The target is tRNA (guanine-N(7)-)-methyltransferase from Bacteroidota.

Target sequence: MGRGKLEKFAVNATRANVVEPGKENFEKLKGRWNSDFFLKDQPLILEVGCGKGEYTVGMAKIFPDKNYIGIDIKGNRIWKGSSLAEEAGLYNVGFLRIFLENLDQHFGEKEVDEIWITFPDPQPRKRDIKRRLTSPRFLQMYERILKPGGKLHLKTDSDLLFEYSLEVLQERKASNLLHTSDLYQSELQEHTMGIYTTFEKKYLDLSVPIKYLQYTVY

Starting binder sequence: MTKEEAMARLAELRALNSNDLDILEEMADIMYAVVFELKPTKEERAQLSEAVKEVMKKVDAILRKNPTAQSERVFDTAEEVHYQLQENK

This is the structural model for those sequences.
Amino acid sequence: MGRGKLEKFAVNATRANVVEPGKENFEKLKGRWNSDFFLKDQPLILEVGCGKGEYTVGMAKIFPDKNYIGIDIKGNRIWKGSSLAEEAGLYNVGFLRIFLENLDQHFGEKEVDEIWITFPDPQPRKRDIKRRLTSPRFLQMYERILKPGGKLHLKTDSDLLFEYSLEVLQERKASNLLHTSDLYQSELQEHTMGIYTTFEKKYLDLSVPIKYLQYTVY
Amino acid sequence: MTKEEAMARLAELRALNSNDLDILEEMADIMYAVVFELKPTKEERAQLSEAVKEVMKKVDAILRKNPTAQSERVFDTAEEVHYQLQENK
Repeated sequence: MGRGKLEKFAVNATRANVVEPGKENFEKLKGRWNSDFFLKDQPLILEVGCGKGEYTVGMAKIFPDKNYIGIDIKGNRIWKGSSLAEEAGLYNVGFLRIFLENLDQHFGEKEVDEIWITFPDPQPRKRDIKRRLTSPRFLQMYERILKPGGKLHLKTDSDLLFEYSLEVLQERKASNLLHTSDLYQSELQEHTMGIYTTFEKKYLDLSVPIKYLQYTVY
Repeated sequence: MTKEEAMARLAELRALNSNDLDILEEMADIMYAVVFELKPTKEERAQLSEAVKEVMKKVDAILRKNPTAQSERVFDTAEEVHYQLQENK
């Protein structure tokens, strides 16, 4: 029962766990995700660039007392993540299909408890630096929507993106910056929550170390 | 390439009514440049909206039959153009 991408987009339009342009709630959830979408006031966690939603759904299964939103622009990725959530019977996870540059149009100041960025496209070309999800413009946007004490997490296989992200965060004097070049051989591995994407498992099988950092916004 | 040259080239390629992936890729790349770099007019946005839907339909059919890295990339480019055109409607 394979679908083309356009058929998956049509399915997204019918799903209550998908927020996208054209839905009645699309421009009405800023500052109101817990009250109006989840109908339950609990910690709000974002995965920015969620891909096919494996990490988003995996976290939501482990922590039913937290609300999760997977965010991506690609309709087939949103379709997959929303399908996984429905198959699992989850009420604490949703998906938002937007350009990531518009994130602060959909989340209020200090609305979000944590942000996860997992295996983002490293954007290795110099001309694409502004597209990196840890570039200053993105960090500034995350820091506006994160609560005081809120955390941003990065997991990546890319040395280039990891080194870049550390440099940017150190220049910005990020608070409580923790990092490792090899997450699963470190004391920081407690932050893995036991969740592996298909993507992550491939790199671990090839002995490619997973880099991790987190910092706290005040 | 100027916006006028880009729009003219796009019109030429659309007129071919082609299912050739290299032609569809050039169309997607032109539309991307116009929408994200060259500030299309309201009339140009209407033309681009129709053109990108044509490209997405053709490339989706190609992907379902014979997926390649090129066809995935072309669809992704067209999808982003399509969404950007909806945001400024």

Every structure and outcome here reflects how a computational prediction sees the interface, and none comes from an experiment.

## Design 1: Y83V

Tyr83, on binder helix 4, rests against the target's Ile73, Arg97 and Phe99. How does Y83V compare with the parent sequence, meaning the best design so far, here the starting one?

The modelled interface deteriorates sharply, and the binder has no reliable placement. Valine is probably too short to cover the surface that the ring spans.

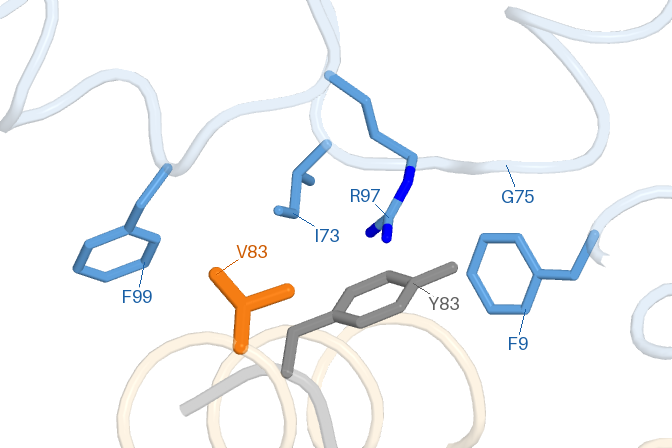
Y83V, with the old side chain gray, the new one orange, and target residues including Ile73, Arg97 and Phe99 blue. Only one of the repeated predictions is pictured each time, with dashes for its possible hydrogen bonds; the discussion ignores those that don't recur across predictions.

## Design 2: E79K

Glu79, also on binder helix 4, touches target Phe9 and Lys74 and hydrogen-bonds to the backbone of Gly75. What does E79K do?

It makes the modelled interface much worse, leaving the binder's position uncertain. Lysine cannot accept a hydrogen bond as glutamate does, and target Lys74 may repel it.

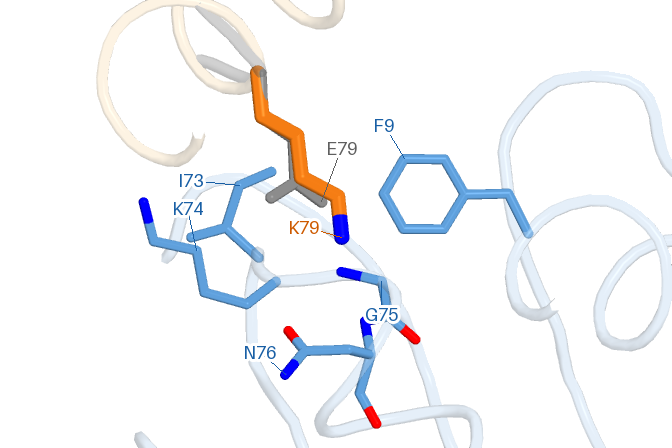
E79K overlaid on the parent's pose, near target Phe9, Lys74 and Gly75.

## Design 3: R64M

On binder helix 3, Arg64 lies against Gly4 in a target loop. What follows from R64M?

The modelled interface improves, and R64M joins the parent sequence. Met64 also meets Gly4, so the contacts do not explain the gain. Shedding a positive charge near target Lys5 may help.

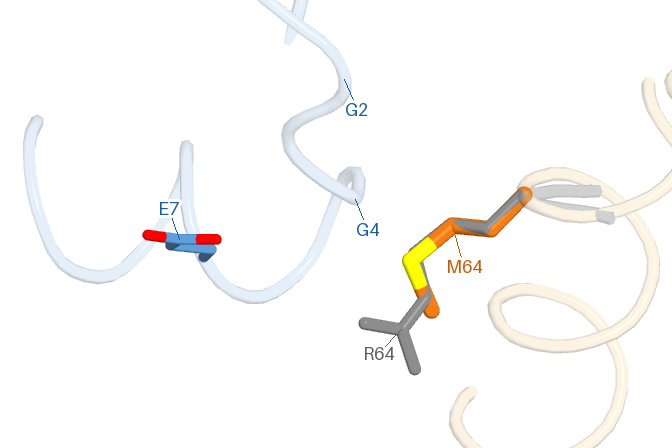
R64M beside target Gly2, Gly4 and Glu7.

## Design 4: E79W

The binder's Glu79 sits against target Phe9 and Lys74 while bonding to the Gly75 backbone. How does an aromatic replacement, E79W, fare?

A large deterioration of the modelled interface follows, with no dependable arrangement of the complex. The likely causes are the missing carboxylate and tryptophan's bulk.

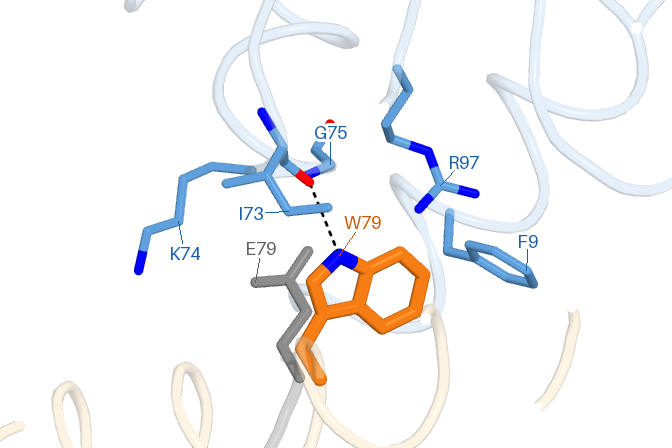
E79W among target Phe9, Lys74, Gly75 and Arg97.

## Design 5: Y83K

The ring of binder Tyr83 contacts target Ile73, Arg97 and Phe99. What if Y83K puts a long, flexible side chain there?

The modelled interface deteriorates badly, and no new contacts can be trusted. Lysine lacks the ring's broad face and would bring positive charge near Arg97, both plausible costs.

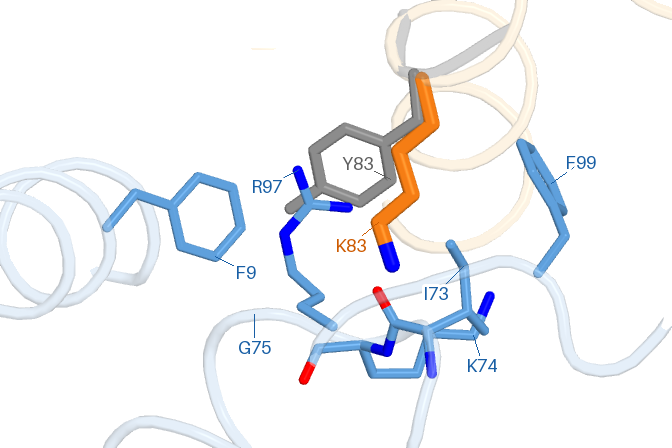
Y83K superimposed on the parent's pose, with target Ile73, Arg97 and Phe99.

## Design 6: E79I

Binder Glu79 combines a hydrogen bond to target Gly75 with packing against Phe9 and Lys74. What comes of making it hydrophobic with E79I?

The result is a far poorer modelled interface and an unresolved binder position. Whatever isoleucine offers Phe9 apparently cannot replace the interactions of the acidic group.

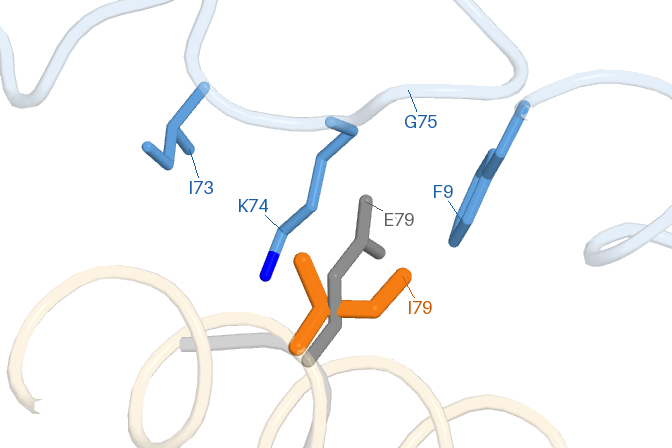
E79I laid onto the parent's pose, by target Phe9, Lys74 and Gly75.

## Design 7: D76I

Asp76, on binder helix 4, forms a salt bridge with target Lys5 and touches Lys74. What is the effect of D76I?

The modelled interface deteriorates greatly, and the prediction cannot place the binder with confidence. A site flanked by lysines probably favors a small acidic residue over a branched hydrocarbon.

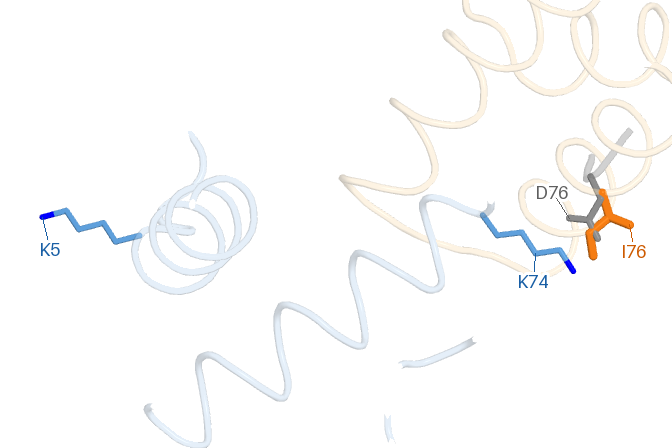
D76I with target Lys5 and Lys74.

## Design 8: K57L

Lys57, on binder helix 3, only grazes target Leu6. Does K57L make a difference?

It does: the modelled interface deteriorates severely, with no credible docking. So slight a contact does not explain this, though the position may need a polar side chain facing water.

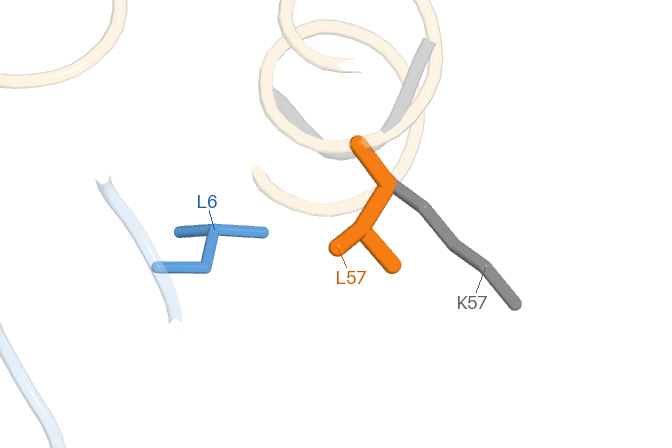
K57L overlaid on the parent's pose, next to target Leu6.

## Design 9: D60E

Asp60, on binder helix 3, nestles against target Gly4, Lys5 and Leu6 and hydrogen-bonds to the backbone of Lys5 and Leu6. What happens when D60E lengthens it by a carbon?

Although the charge is kept, the modelled interface becomes far worse and the binder's placement is uncertain. Aspartate probably caps the exposed backbone NH groups at the start of a target helix, a job that depends on exact reach.

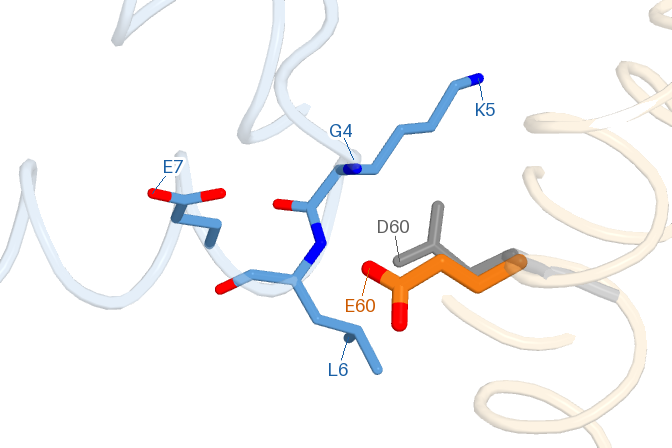
D60E superimposed on the parent's pose, beside target Gly4, Lys5 and Leu6.

## Design 10: E80R

Glu80, on binder helix 4, makes a salt bridge with target Lys74. How does the charge reversal E80R turn out?

It improves the modelled interface and is carried forward with R64M. Arg80 just brushes target Ile73 and Phe99. The Glu80 bridge is gone, as is the one between binder Asp76 and target Lys5, so the contacts offer no clear reason for the gain.

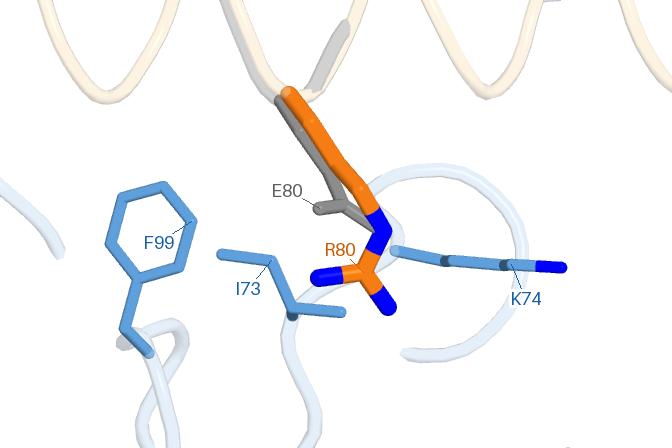
E80R near target Ile73, Lys74 and Phe99.

## Design 11: E79R

In the new parent sequence, Glu79 touches target Phe9 and keeps its hydrogen bond to the Gly75 backbone. What does the same reversal, E79R, do here?

The modelled interface deteriorates steeply, leaving no trustworthy pose. Arginine's side chain donates hydrogen bonds where the target backbone seems to need an acceptor.

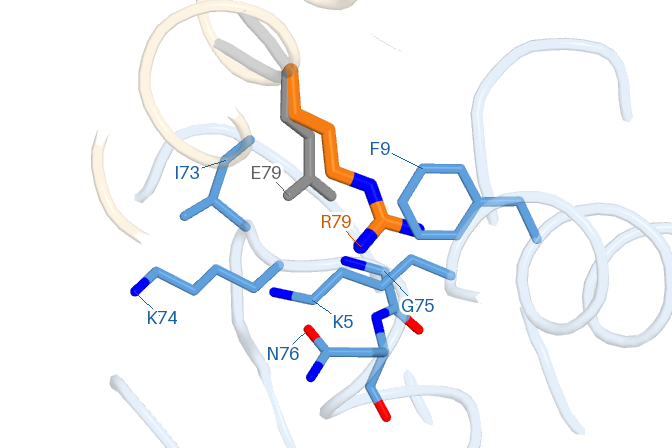
E79R laid onto the parent's pose, with target Phe9, Lys74 and Gly75.

## Design 12: R80I

Binder Arg80 makes glancing contact with target Ile73 and Phe99. Where does R80I lead?

The modelled interface holds about steady, so the parent sequence keeps arginine. Ile80 settles against target Ile73, Lys74 and Phe99, while binder Asp76 regains its bridge to target Lys5 and binder Glu79 again touches Lys74. However, binder Phe36 loses target Phe99, and binder Met56 loses target Leu6 and Phe9. These gains and losses may cancel.

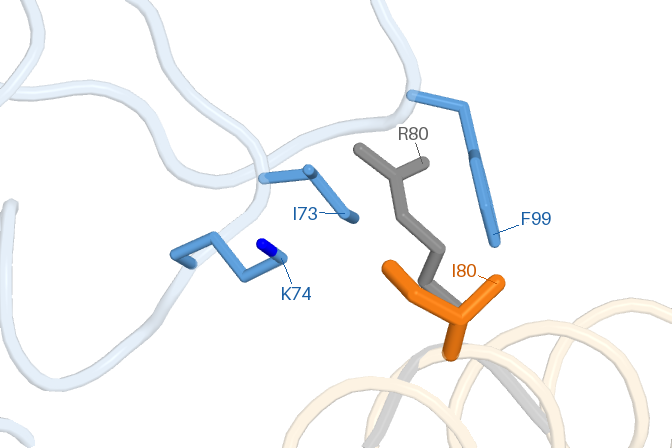
R80I alongside target Ile73, Lys74 and Phe99.

## Design 13: Y83N

Binder Tyr83 lies across target Ile73, Arg97 and Phe99. What does a polar amide bring in Y83N?

It brings a large deterioration of the modelled interface. Asn83 does touch Ile73 and Phe99, and it hydrogen-bonds to Arg97 and the Ile73 backbone. Binder Gln86 gains a hydrogen bond to Arg97 too. These added bonds appear to be a poor trade for the ring's packing.

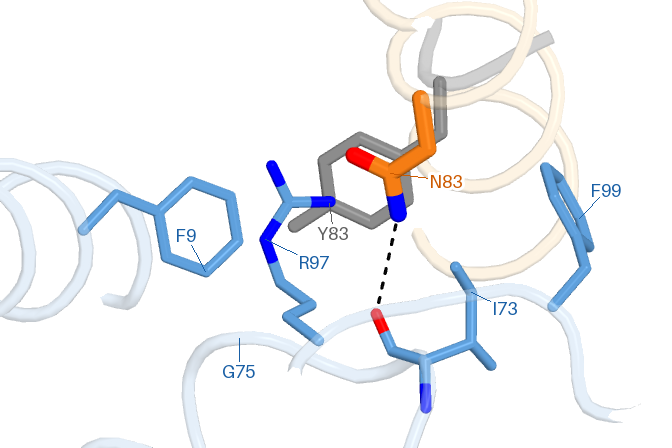
Y83N among target Ile73, Arg97 and Phe99.

## Design 14: E87V

Near the end of binder helix 4, Glu87 contacts target Phe99 and hydrogen-bonds to Asn102. How does E87V compare?

The modelled interface improves, and the parent sequence takes up this mutation. Val87 turns to target Pro21 and Phe26, a nonpolar patch that likely suits valine. Binder Glu79 also gains contact with target Lys74 and a salt bridge with Arg97, which may contribute, while binder Gln84 parts from Phe99.

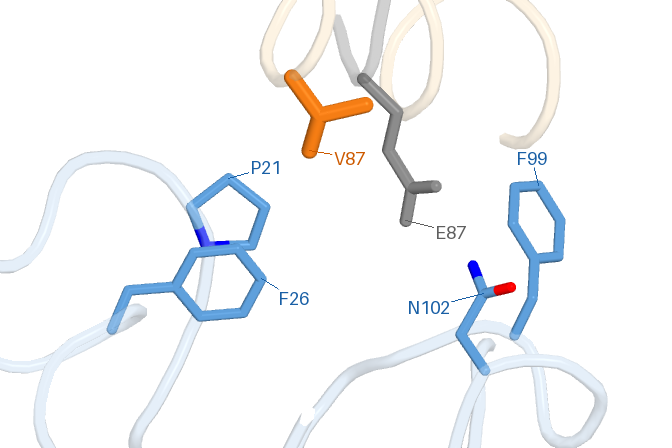
E87V with target Pro21, Phe26, Phe99 and Asn102.

## Design 15: F75R

Phe75, on binder helix 4, leans on Lys5, Leu6 and Phe9 of a target helix. What results from F75R?

The modelled interface is much the worse for it, and the binder cannot be reliably positioned. A charged group probably fits poorly against nonpolar Leu6 and Phe9, especially with Lys5 nearby.

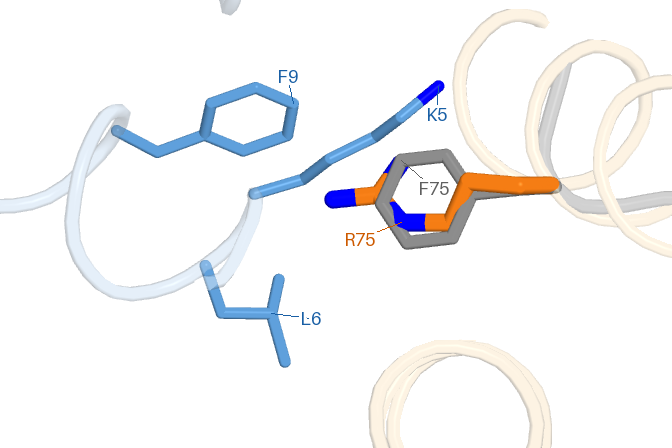
F75R overlaid on the parent's pose, against target Lys5, Leu6 and Phe9.

## Design 16: K57E

The binder's Lys57 scarcely reaches target Leu6. What if K57E flips its charge?

The modelled interface is essentially unchanged in quality, and Lys57 stays. Glu57 makes fuller contact with Leu6, to no evident benefit. Since either charge is tolerated and leucine is not, polarity may be what matters here.

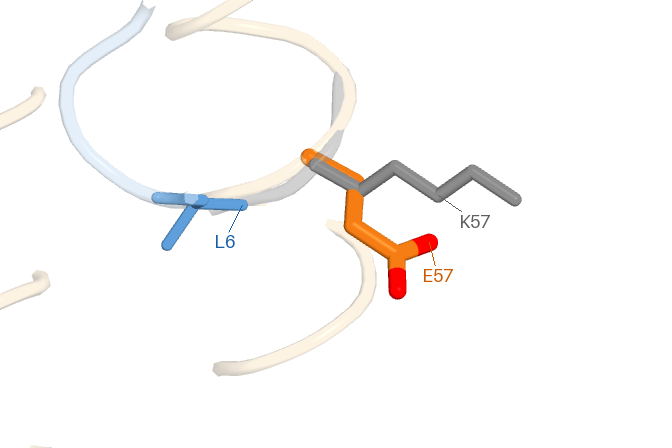
K57E beside target Leu6.

## Design 17: E79T

Binder Glu79 now touches target Phe9, Lys74 and Arg97, with a salt bridge to Arg97 and a hydrogen bond to the Gly75 backbone. How does a small polar residue do in E79T?

The modelled interface deteriorates heavily. Thr79 keeps only the Phe9 contact, and binder Tyr83 loses a hydrogen bond to the target's Arg97 backbone. Threonine seems to lack both the reach and the charge this site needs.

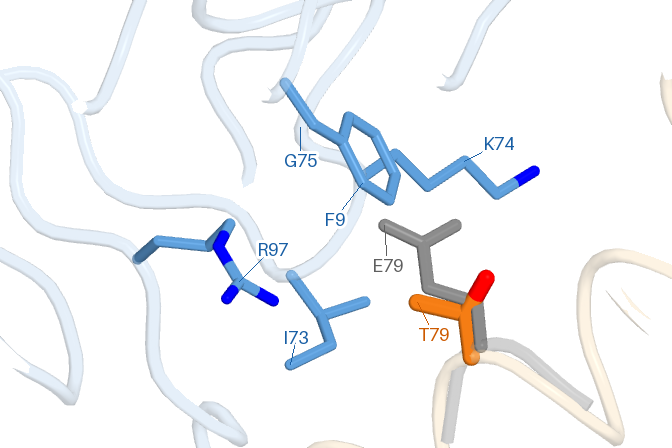
E79T near target Phe9, Lys74, Gly75 and Arg97.

## What the target wants

The best design overall is design 14, carrying R64M, E80R and E87V. Its interface is confidently predicted and, as modelled, far better than that of the starting binder.

Final binder sequence: MTKEEAMARLAELRALNSNDLDILEEMADIMYAVVFELKPTKEERAQLSEAVKEVMKKVDAILMKNPTAQSERVFDTAERVHYQLQVNK

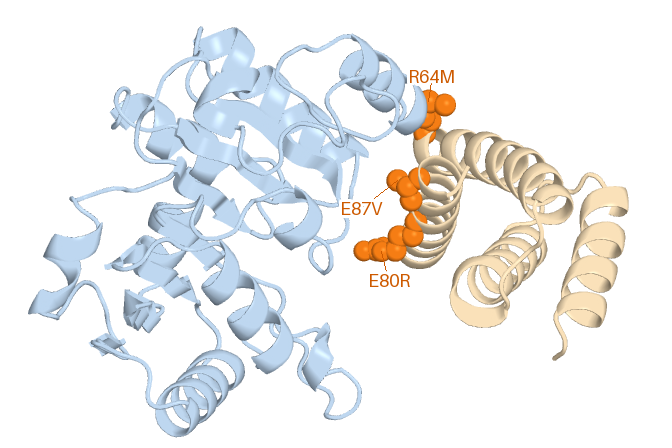
The whole final complex, with the target pale blue, the binder pale orange, and the side chains from R64M, E80R and E87V as orange spheres.

The predictions favor an interface carried mainly by binder helices 3 and 4, with precisely placed acidic residues. Binder Asp60 bonds to the backbone of target Lys5 and Leu6, and even glutamate is a poor substitute. Binder Glu79 reaches target Gly75 and Arg97, and lysine, arginine, tryptophan, isoleucine and threonine all do far worse there. Binder Asp76, paired with target Lys74 in the final model, is strongly preferred to isoleucine. Binder Glu72 forms a salt bridge with target Lys5, though no mutation tests it.

The predictions also favor aromatic rings at binder positions 75 and 83. Phe75 covers target Lys5, Leu6 and Phe9, while Tyr83 spans target Pro21, Ile73, Arg97, Ile98 and Phe99. Toward the edges, nonpolar binder residues come out ahead of the charged ones they replace: Met64 by target Gly4, and Val87 on target Pro21 and Phe26. Binder position 80 does about equally well with arginine or isoleucine, and position 57 with lysine or glutamate.

For predicted binding, the changes to avoid are altering the length or charge of the acids that meet the target backbone, making position 57 or 76 hydrophobic, and trading the rings at 75 and 83 for small or positively charged side chains.